Side-chain requirements of an antibody Fv designed against a Listeria IS3 family transposase

Target sequence, possibly a single domain of the transposase: YDSWYFQKFLLQAFKSDCFQKKRADQLLDQRVLRLYQENRGIYGAGKLRYLLASSYLEYPDISIKRVQKSMRRQNLRSITVE

Starting Fv sequence: VH: EVQLQESGPSLVKPSQTLSLTCSVTGDSITIFKWSWIRKFPGNKLEYMGYINGNGNTYYHPSLKSRISITRDTSKNQYYLQLNSVTTEDTATYYCARHYGGYWGQGTSVTVSS VL: DIVLTQSPATLSVTPGDSVSLSCRASQSVNEFLHWYQQKSHESPRLLIKYATERASGIPSRFSGSGSGTDFTLSINSVETEDFGMYFCQQSNSDPYTFGGGTKLEIK

A model of the two together, with the target as the first chain:
Amino acid sequence: YDSWYFQKFLLQAFKSDCFQKKRADQLLDQRVLRLYQENRGIYGAGKLRYLLASSYLEYPDISIKRVQKSMRRQNLRSITVE
Amino acid sequence: EVQLQESGPSLVKPSQTLSLTCSVTGDSITIFKWSWIRKFPGNKLEYMGYINGNGNTYYHPSLKSRISITRDTSKNQYYLQLNSVTTEDTATYYCARHYGGYWGQGTSVTVSS
Amino acid sequence: DIVLTQSPATLSVTPGDSVSLSCRASQSVNEFLHWYQQKSHESPRLLIKYATERASGIPSRFSGSGSGTDFTLSINSVETEDFGMYFCQQSNSDPYTFGGGTKLEIK
Repeated sequence: YDSWYFQKFLLQAFKSDCFQKKRADQLLDQRVLRLYQENRGIYGAGKLRYLLASSYLEYPDISIKRVQKSMRRQNLRSITVE
Repeated sequence: EVQLQESGPSLVKPSQTLSLTCSVTGDSITIFKWSWIRKFPGNKLEYMGYINGNGNTYYHPSLKSRISITRDTSKNQYYLQLNSVTTEDTATYYCARHYGGYWGQGTSVTVSS
Repeated sequence: DIVLTQSPATLSVTPGDSVSLSCRASQSVNEFLHWYQQKSHESPRLLIKYATERASGIPSRFSGSGSGTDFTLSINSVETEDFGMYFCQQSNSDPYTFGGGTKLEIK
């Protein structure tokens, strides 16, 4: 019977989780873009992943797929065939 | 753990070529940017240039006619050559990895007759 | 070349003071501005990367701000270990360049 209060609580918890995910992706996207631009776009997701893991404490084991997803969100592509 | 170590002569005569080696452990020089930076008397720093993971080089324009940065990936080493040195090239020379702030300990080079 | 102008050239303070060091670029370097500390007989130490992000292991009393052409390194409550040279460096455009440095010394 406290369903309104319980539903409001669940919605607030869901919104908080969504904001945290969105903020984490925004920060990753910013850092991916910086590394891509600073290297003149010559690196793909594999090398960018290594740069991220070596440059930031937050990404010791970041997956190549997560980096690829960040690049796709920003329409970034490697300009080098390697 | 990433480590960089400079090696080479501490004294070079004017008009000769200064040659330095940076030995890298803990990372592959086929990734990142690998730099040479020098500190003059008076605490002024100059970014001399770098070699990136693909082997491409970028040099300070004031040095472009005299500088060469090369590498040997099998030894995980990269090199500085600075031709036609003068006393104005007297400095402490550092090798450094651009990302993560890794620097060698520096090597003092004096150009004198 | 992008010229980085640091001011003041020397800053004399007492431990516990809070200070700000300025770095101004001759043209926009966006966020590609980094701060280094160098103590006597030591290699430079990266403090702040990309204008605002502390490097690994750097105490929270160090912070960076700015973008484009105007950048500030702030030290909240200076400690005796903080005295030395401070340099800004840009990686926006080749050639990369350093500022002329600010000496932080005990008053």

The site is largely helical. In the starting model, the light chain meets target Arg31 and Arg34, the heavy chain covers target Tyr43, Lys47, Tyr50 and Leu51, and both reach target Glu38 and the loop residue Arg40. Numbering is sequential along each chain. All structures here are computed, so every effect on binding is a prediction rather than a measurement. Each variant is made from, and compared with, the best design so far, called the parent sequence.

(1) Heavy-chain Y50F + light-chain F32Y alters a CDR-H2 tyrosine with no stable target contact and a CDR-L1 phenylalanine resting against target Arg34 and Glu38. Computed binding goes down. The variant cannot be placed reliably on the target, so its contacts offer no explanation.

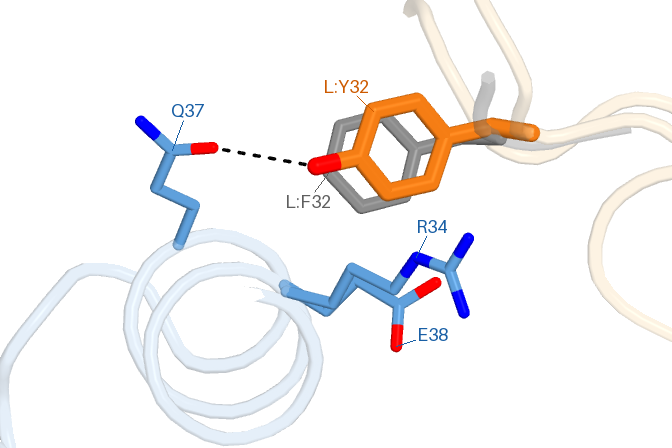
Light-chain F32Y beside target Arg34, Gln37 and Glu38, with the old side chain gray, the new one orange and target residues blue. Dashes in these pictures mark polar contacts in a single prediction; some don't hold up in repeat predictions, and the text doesn't count them.

(2) Heavy-chain K33P + H98Y replaces a CDR-H1 lysine that hydrogen-bonds to the backbone of target Glu38 and lies against Asn39, and a CDR-H3 histidine that touches and hydrogen-bonds to Glu38. Computed binding goes up, and both substitutions are kept. Tyr98 preserves the histidine's interactions, Pro33 only grazes target Asn39 and Tyr43, and heavy-chain Asn54 loses its bond to target Lys47. The contacts show no clear gain, though proline may stiffen its loop or tyrosine may fit better.

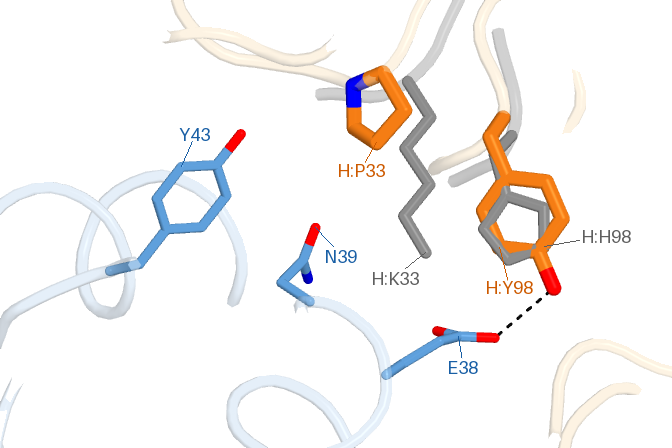
Heavy-chain K33P + H98Y with target Glu38, Asn39 and Tyr43.

(3) Light-chain E31D + F32Y shortens a glutamate that leans on and salt-bridges target Arg34, and adds a hydroxyl to the ring beside Arg34 and Glu38. Computed binding falls. Asp31 keeps the salt bridge without the packing, while Tyr32 keeps its packing and hydrogen-bonds to target Gln37. That bond may not repay the cost of stripping water from the hydroxyl, but the two effects are not separated.

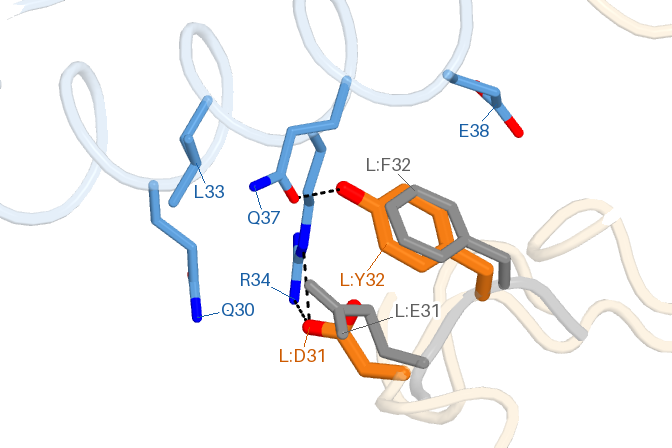
Light-chain E31D + F32Y near target Gln30, Arg34, Gln37 and Glu38.

(4) Heavy-chain N52L + light-chain E31D changes a CDR-H2 asparagine that brushes target Ile42 and Tyr43, along with the glutamate paired with target Arg34. Computed binding rises, making this the parent sequence. Leu52 settles against target Asn39 and Arg40, and Asp31 adds a hydrogen bond to target Gln30 while retaining the salt bridge. The heavy chain gains further contacts, including a bond from its Tyr50 to target Arg40, as the light chain sheds some. Leucine plausibly suits the nonpolar stretches of these polar side chains, although either substitution could contribute.

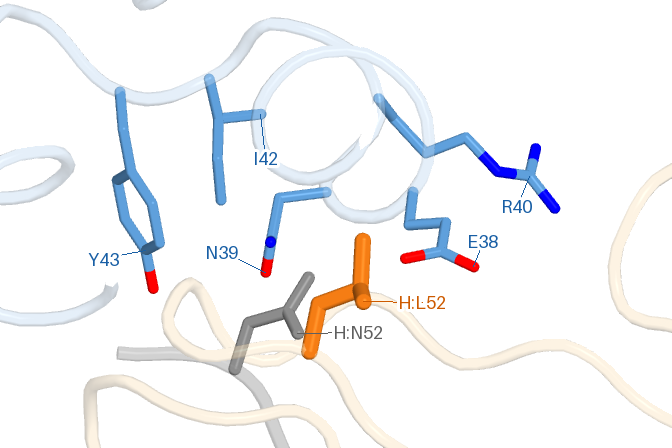
Heavy-chain N52L among target Asn39, Arg40, Ile42 and Tyr43.

(5) Heavy-chain L52K + light-chain D31E exchanges the leucine on target Asn39 and Arg40 and reverts the aspartate bonded to Gln30 and Arg34. Computed binding drops sharply. Lys52 merely skims target Ile42, Glu31 still pairs with target Arg34, and heavy-chain Tyr58 leaves target Arg40. Since glutamate served in earlier parent sequences, the likelier cause is a positive charge placed near Arg40.

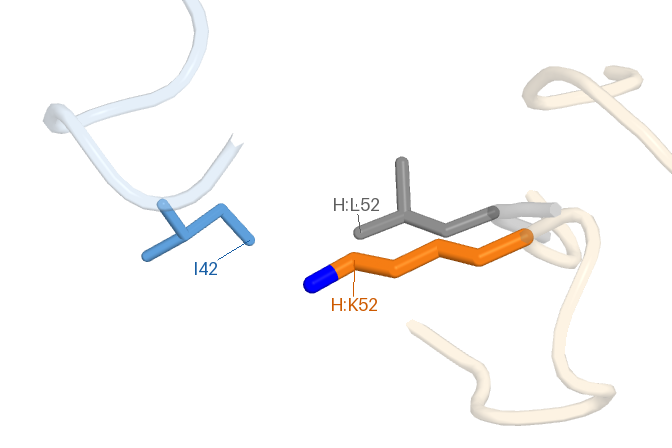
Heavy-chain L52K near target Ile42, with the old binder superimposed on the new pose.

(6) Heavy-chain P33Q + G53M replaces residues in faint contact with target Asn39 and Tyr43, respectively. With this pair, computed binding goes down. Gln33 bonds to the backbone of target Glu38 and Met53 lies against target Tyr43 and Lys47, but heavy-chain Ile31 and Leu52 lose some packing and light-chain Ser91 loses its bond to target Glu38. Proline and glycine may support loop shapes that position other residues.

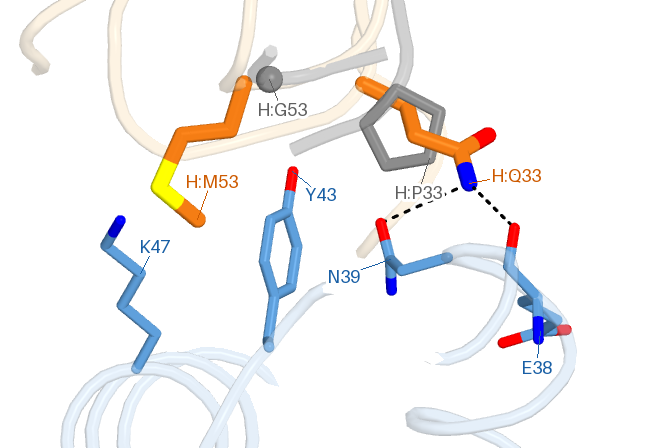
Heavy-chain P33Q + G53M with target Glu38, Asn39, Tyr43 and Lys47.

(7) Heavy-chain D27P + light-chain Y50G changes a CDR-H1 aspartate hydrogen-bonded to target Tyr50 and a CDR-L2 tyrosine that covers target Arg34 and Glu38 and bonds to the latter. Computed binding goes down steeply, and no dependable pose emerges. Removing the ring probably leaves a gap, while proline may also distort CDR-H1.

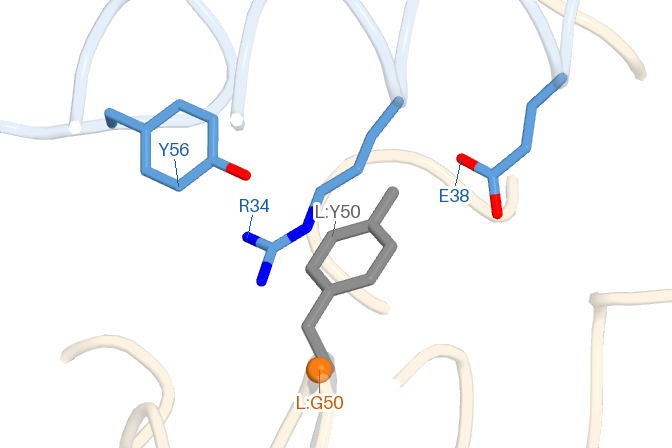
Light-chain Y50G superimposed on the earlier design's pose, with target Arg34, Glu38 and Tyr56.

(8) Heavy-chain P33I + light-chain Y50F replaces the proline grazing target Asn39 and the tyrosine bonded to target Glu38. The result is a large fall in computed binding. Phe50 still covers target Arg34 and Glu38 but cannot donate the hydrogen bond. Ile33 meets target Glu38 and Asn39, while heavy-chain Ile31, Leu52 and Tyr99 lose contacts. The missing hydroxyl is a plausible cause, as is the loss of proline.

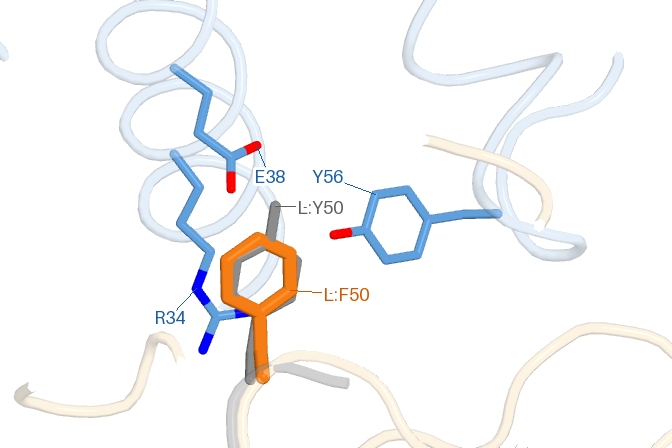
Light-chain Y50F beside target Arg34, Glu38 and Tyr56.

(9) Heavy-chain Y98L + light-chain S91A alters a residue in each CDR3, both hydrogen-bonded to target Glu38. Computed binding declines. Neither new side chain holds a steady target contact, and heavy-chain Tyr99 slips off target Leu51. An enclosed carboxylate generally needs donors to replace water, which probably makes these nonpolar side chains poor partners.

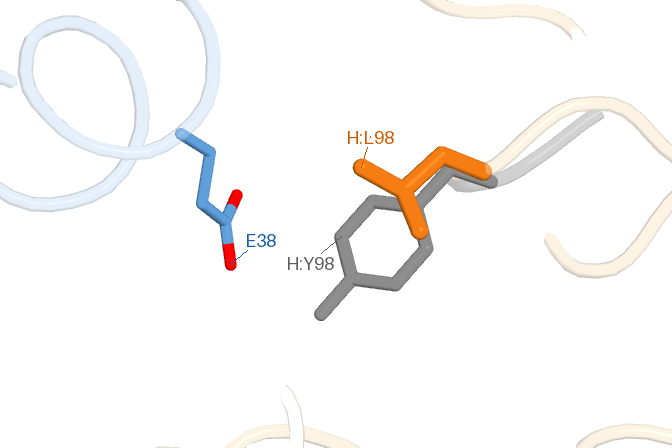
Heavy-chain Y98L with target Glu38.

(10) Heavy-chain R97S + light-chain Y50H exchanges a CDR-H3 arginine that just reaches target Ser54 and the tyrosine spanning target Arg34 and Glu38. Here computed binding goes down markedly. His50 touches Arg34 and bonds to Glu38 but no longer packs against it, and light-chain Ser91 loses its own bond there. Ser97 has no lasting target contact. A donor alone may be insufficient at light-chain position 50, or the arginine may have supported its loop.

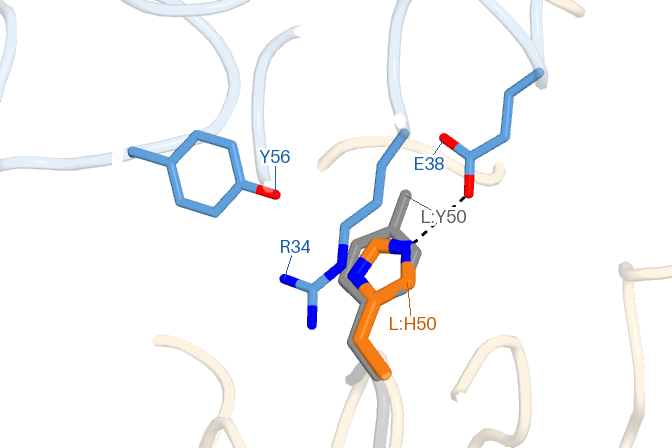
Light-chain Y50H near target Arg34, Glu38 and Tyr56.

(11) Heavy-chain G53V + light-chain D94Q replaces the glycine brushing target Tyr43 and a CDR-L3 aspartate salt-bridged to target Arg40. Computed binding falls far below that of the parent sequence. With no trustworthy pose, the reasons are conjectural: glutamine lacks the complementary charge, and branched valine may strain the CDR-H2 turn.

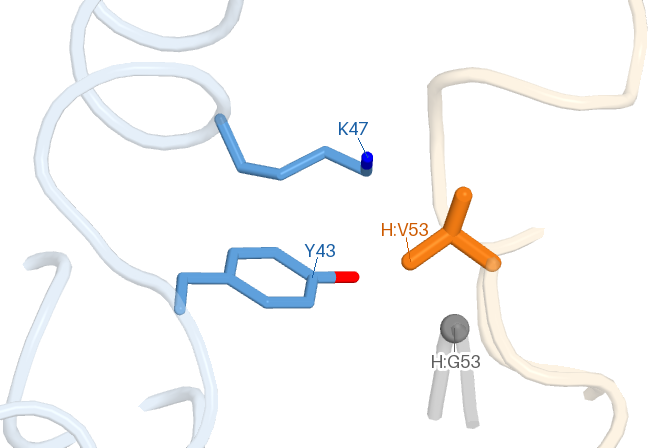
Heavy-chain G53V with target Tyr43 and Lys47.

(12) Heavy-chain R97V + light-chain S91D changes the arginine near target Ser54 and the serine bonded to target Glu38. Computed binding goes down by a wide margin. The variant's placement is uncertain, but repulsion between Asp91 and target Glu38 is a reasonable inference, and losing the arginine may add to it.

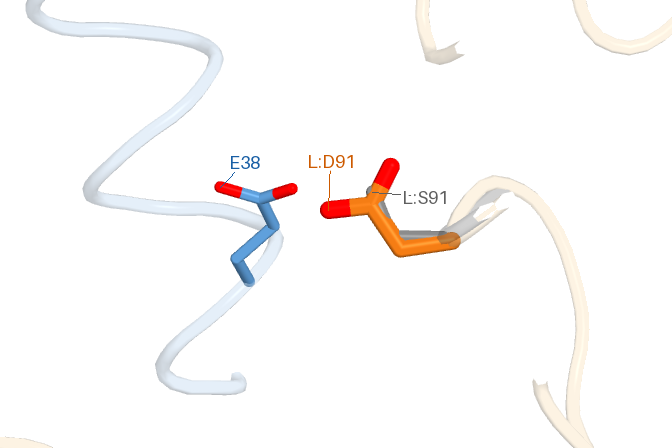
Light-chain S91D superimposed on the earlier design's pose, beside target Glu38.

(13) Heavy-chain L52I + Y58L alters two CDR-H2 residues lying against target Arg40, the leucine also meeting Asn39. A steep drop in computed binding follows. Ile52 contacts target Arg40 and Ile42 but leaves Asn39, and Leu58 hardly reaches Arg40. A broad aromatic face probably suits arginine better than leucine does, though the changed branching at position 52 may also matter.

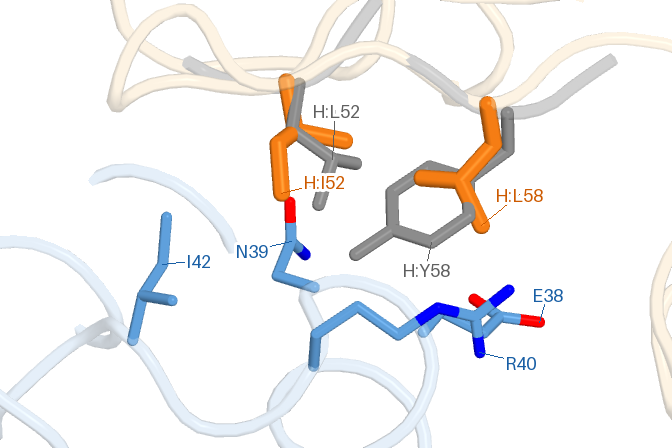
Heavy-chain L52I + Y58L with target Glu38, Asn39, Arg40 and Ile42.

(14) Heavy-chain T30W + light-chain F32N replaces a CDR-H1 threonine skimming target Tyr43 and the phenylalanine on target Arg34 and Glu38. Computed binding goes down. Trp30 rests on target Lys47 and makes a backbone hydrogen bond to Tyr43, whereas Asn32 scarcely meets target Glu38 and light-chain Ser91 loses its bond there. The lost aromatic cover seems to outweigh anything tryptophan adds.

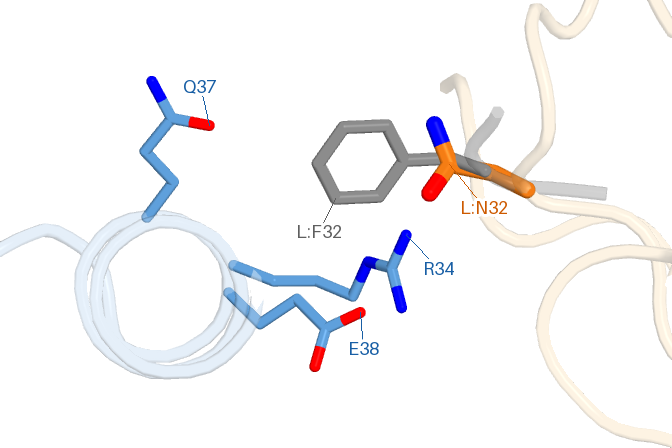
Light-chain F32N beside target Arg34, Gln37 and Glu38.

(15) Heavy-chain T30W + Y50F changes the same threonine near target Tyr43 and the tyrosine now bonded to target Arg40. Computed binding goes up, and this variant becomes the parent sequence. Trp30 only brushes target Tyr43 and Lys47, as Phe50 does Arg40. Elsewhere, heavy-chain Ile31 gains packing on target Lys47, light-chain Phe32 reaches target Gln37, and light-chain Tyr96 bonds to target Arg40. The benefit appears indirect and cannot be assigned to either substitution. Both previously accompanied changes to light-chain Phe32, which suggests that those changes caused the earlier declines.

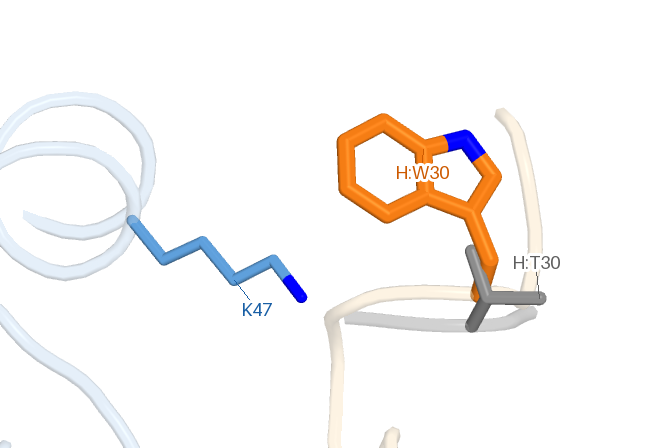
Heavy-chain T30W with target Lys47.

(16) Heavy-chain Y58P + light-chain D31H exchanges the tyrosine on target Arg40 and the aspartate bonded to target Gln30 and Arg34. Computed binding falls greatly. Pro58 still contacts Arg40, but His31 keeps neither polar interaction, and heavy-chain Ile31 and Leu52 lose contacts. The broken charge pair and a backbone constrained by proline may both contribute.

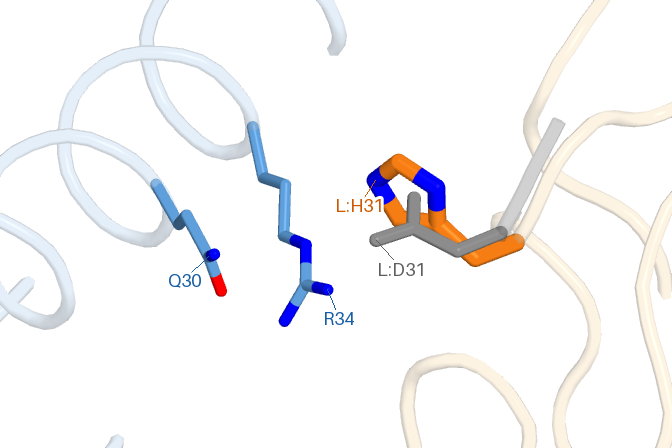
Light-chain D31H near target Gln30 and Arg34.

(17) Heavy-chain I31R + Y98H replaces an isoleucine nestled among target Tyr43, Lys47, Tyr50 and Leu51, and the tyrosine bonded to target Glu38. Computed binding moves down. Arg31 touches and hydrogen-bonds to target Tyr50 alone, and His98 has no stable contact, unlike in the starting design. Arginine probably fits this largely nonpolar patch less well, and Glu38 also loses a partner.

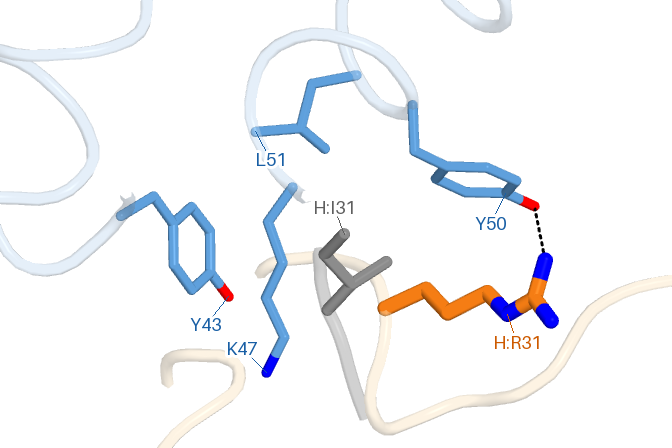
Heavy-chain I31R among target Tyr43, Lys47, Tyr50 and Leu51.

The best design is variant 15, carrying heavy-chain T30W + K33P + Y50F + N52L + H98Y and light-chain E31D. Its computed binding is far above that of the start, and its interface is predicted with moderate confidence.

Final sequence: VH: EVQLQESGPSLVKPSQTLSLTCSVTGDSIWIFPWSWIRKFPGNKLEYMGFILGNGNTYYHPSLKSRISITRDTSKNQYYLQLNSVTTEDTATYYCARYYGGYWGQGTSVTVSS VL: DIVLTQSPATLSVTPGDSVSLSCRASQSVNDFLHWYQQKSHESPRLLIKYATERASGIPSRFSGSGSGTDFTLSINSVETEDFGMYFCQQSNSDPYTFGGGTKLEIK

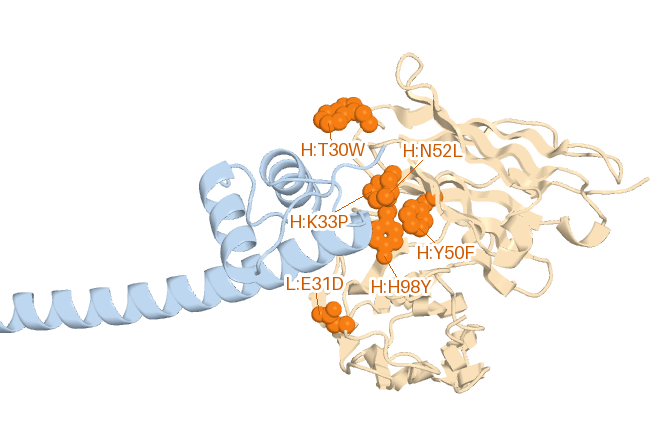
The whole final complex, with the target pale blue, the binder pale orange and side chains that differ from the start as orange spheres.

Because substitutions came in pairs, preferences at single positions remain inferences. The predictions favor surrounding target Glu38 with neutral hydrogen-bond donors (heavy-chain Tyr98 and Tyr99, light-chain Tyr50 and Ser91), with aromatic cover from light-chain Phe32. They favor acidic partners for the target's arginines: light-chain Asp31 for Arg34, light-chain Glu53 for Arg31 and Arg34, and light-chain Asp94 for Arg40. On the heavy chain, they favor Leu52 and aromatic Tyr58 against target Arg40, and nonpolar Ile31 and Phe32 against target Tyr50 and Leu51. Heavy-chain Trp30, Pro33, Phe50, Gly53 and Arg97 make little contact and may act through the binder's shape.

The same predictions argue against placing like charges beside target Glu38 or Arg40, altering light-chain Phe32 or Tyr50, removing salt bridges, and gaining a new contact at the expense of established ones.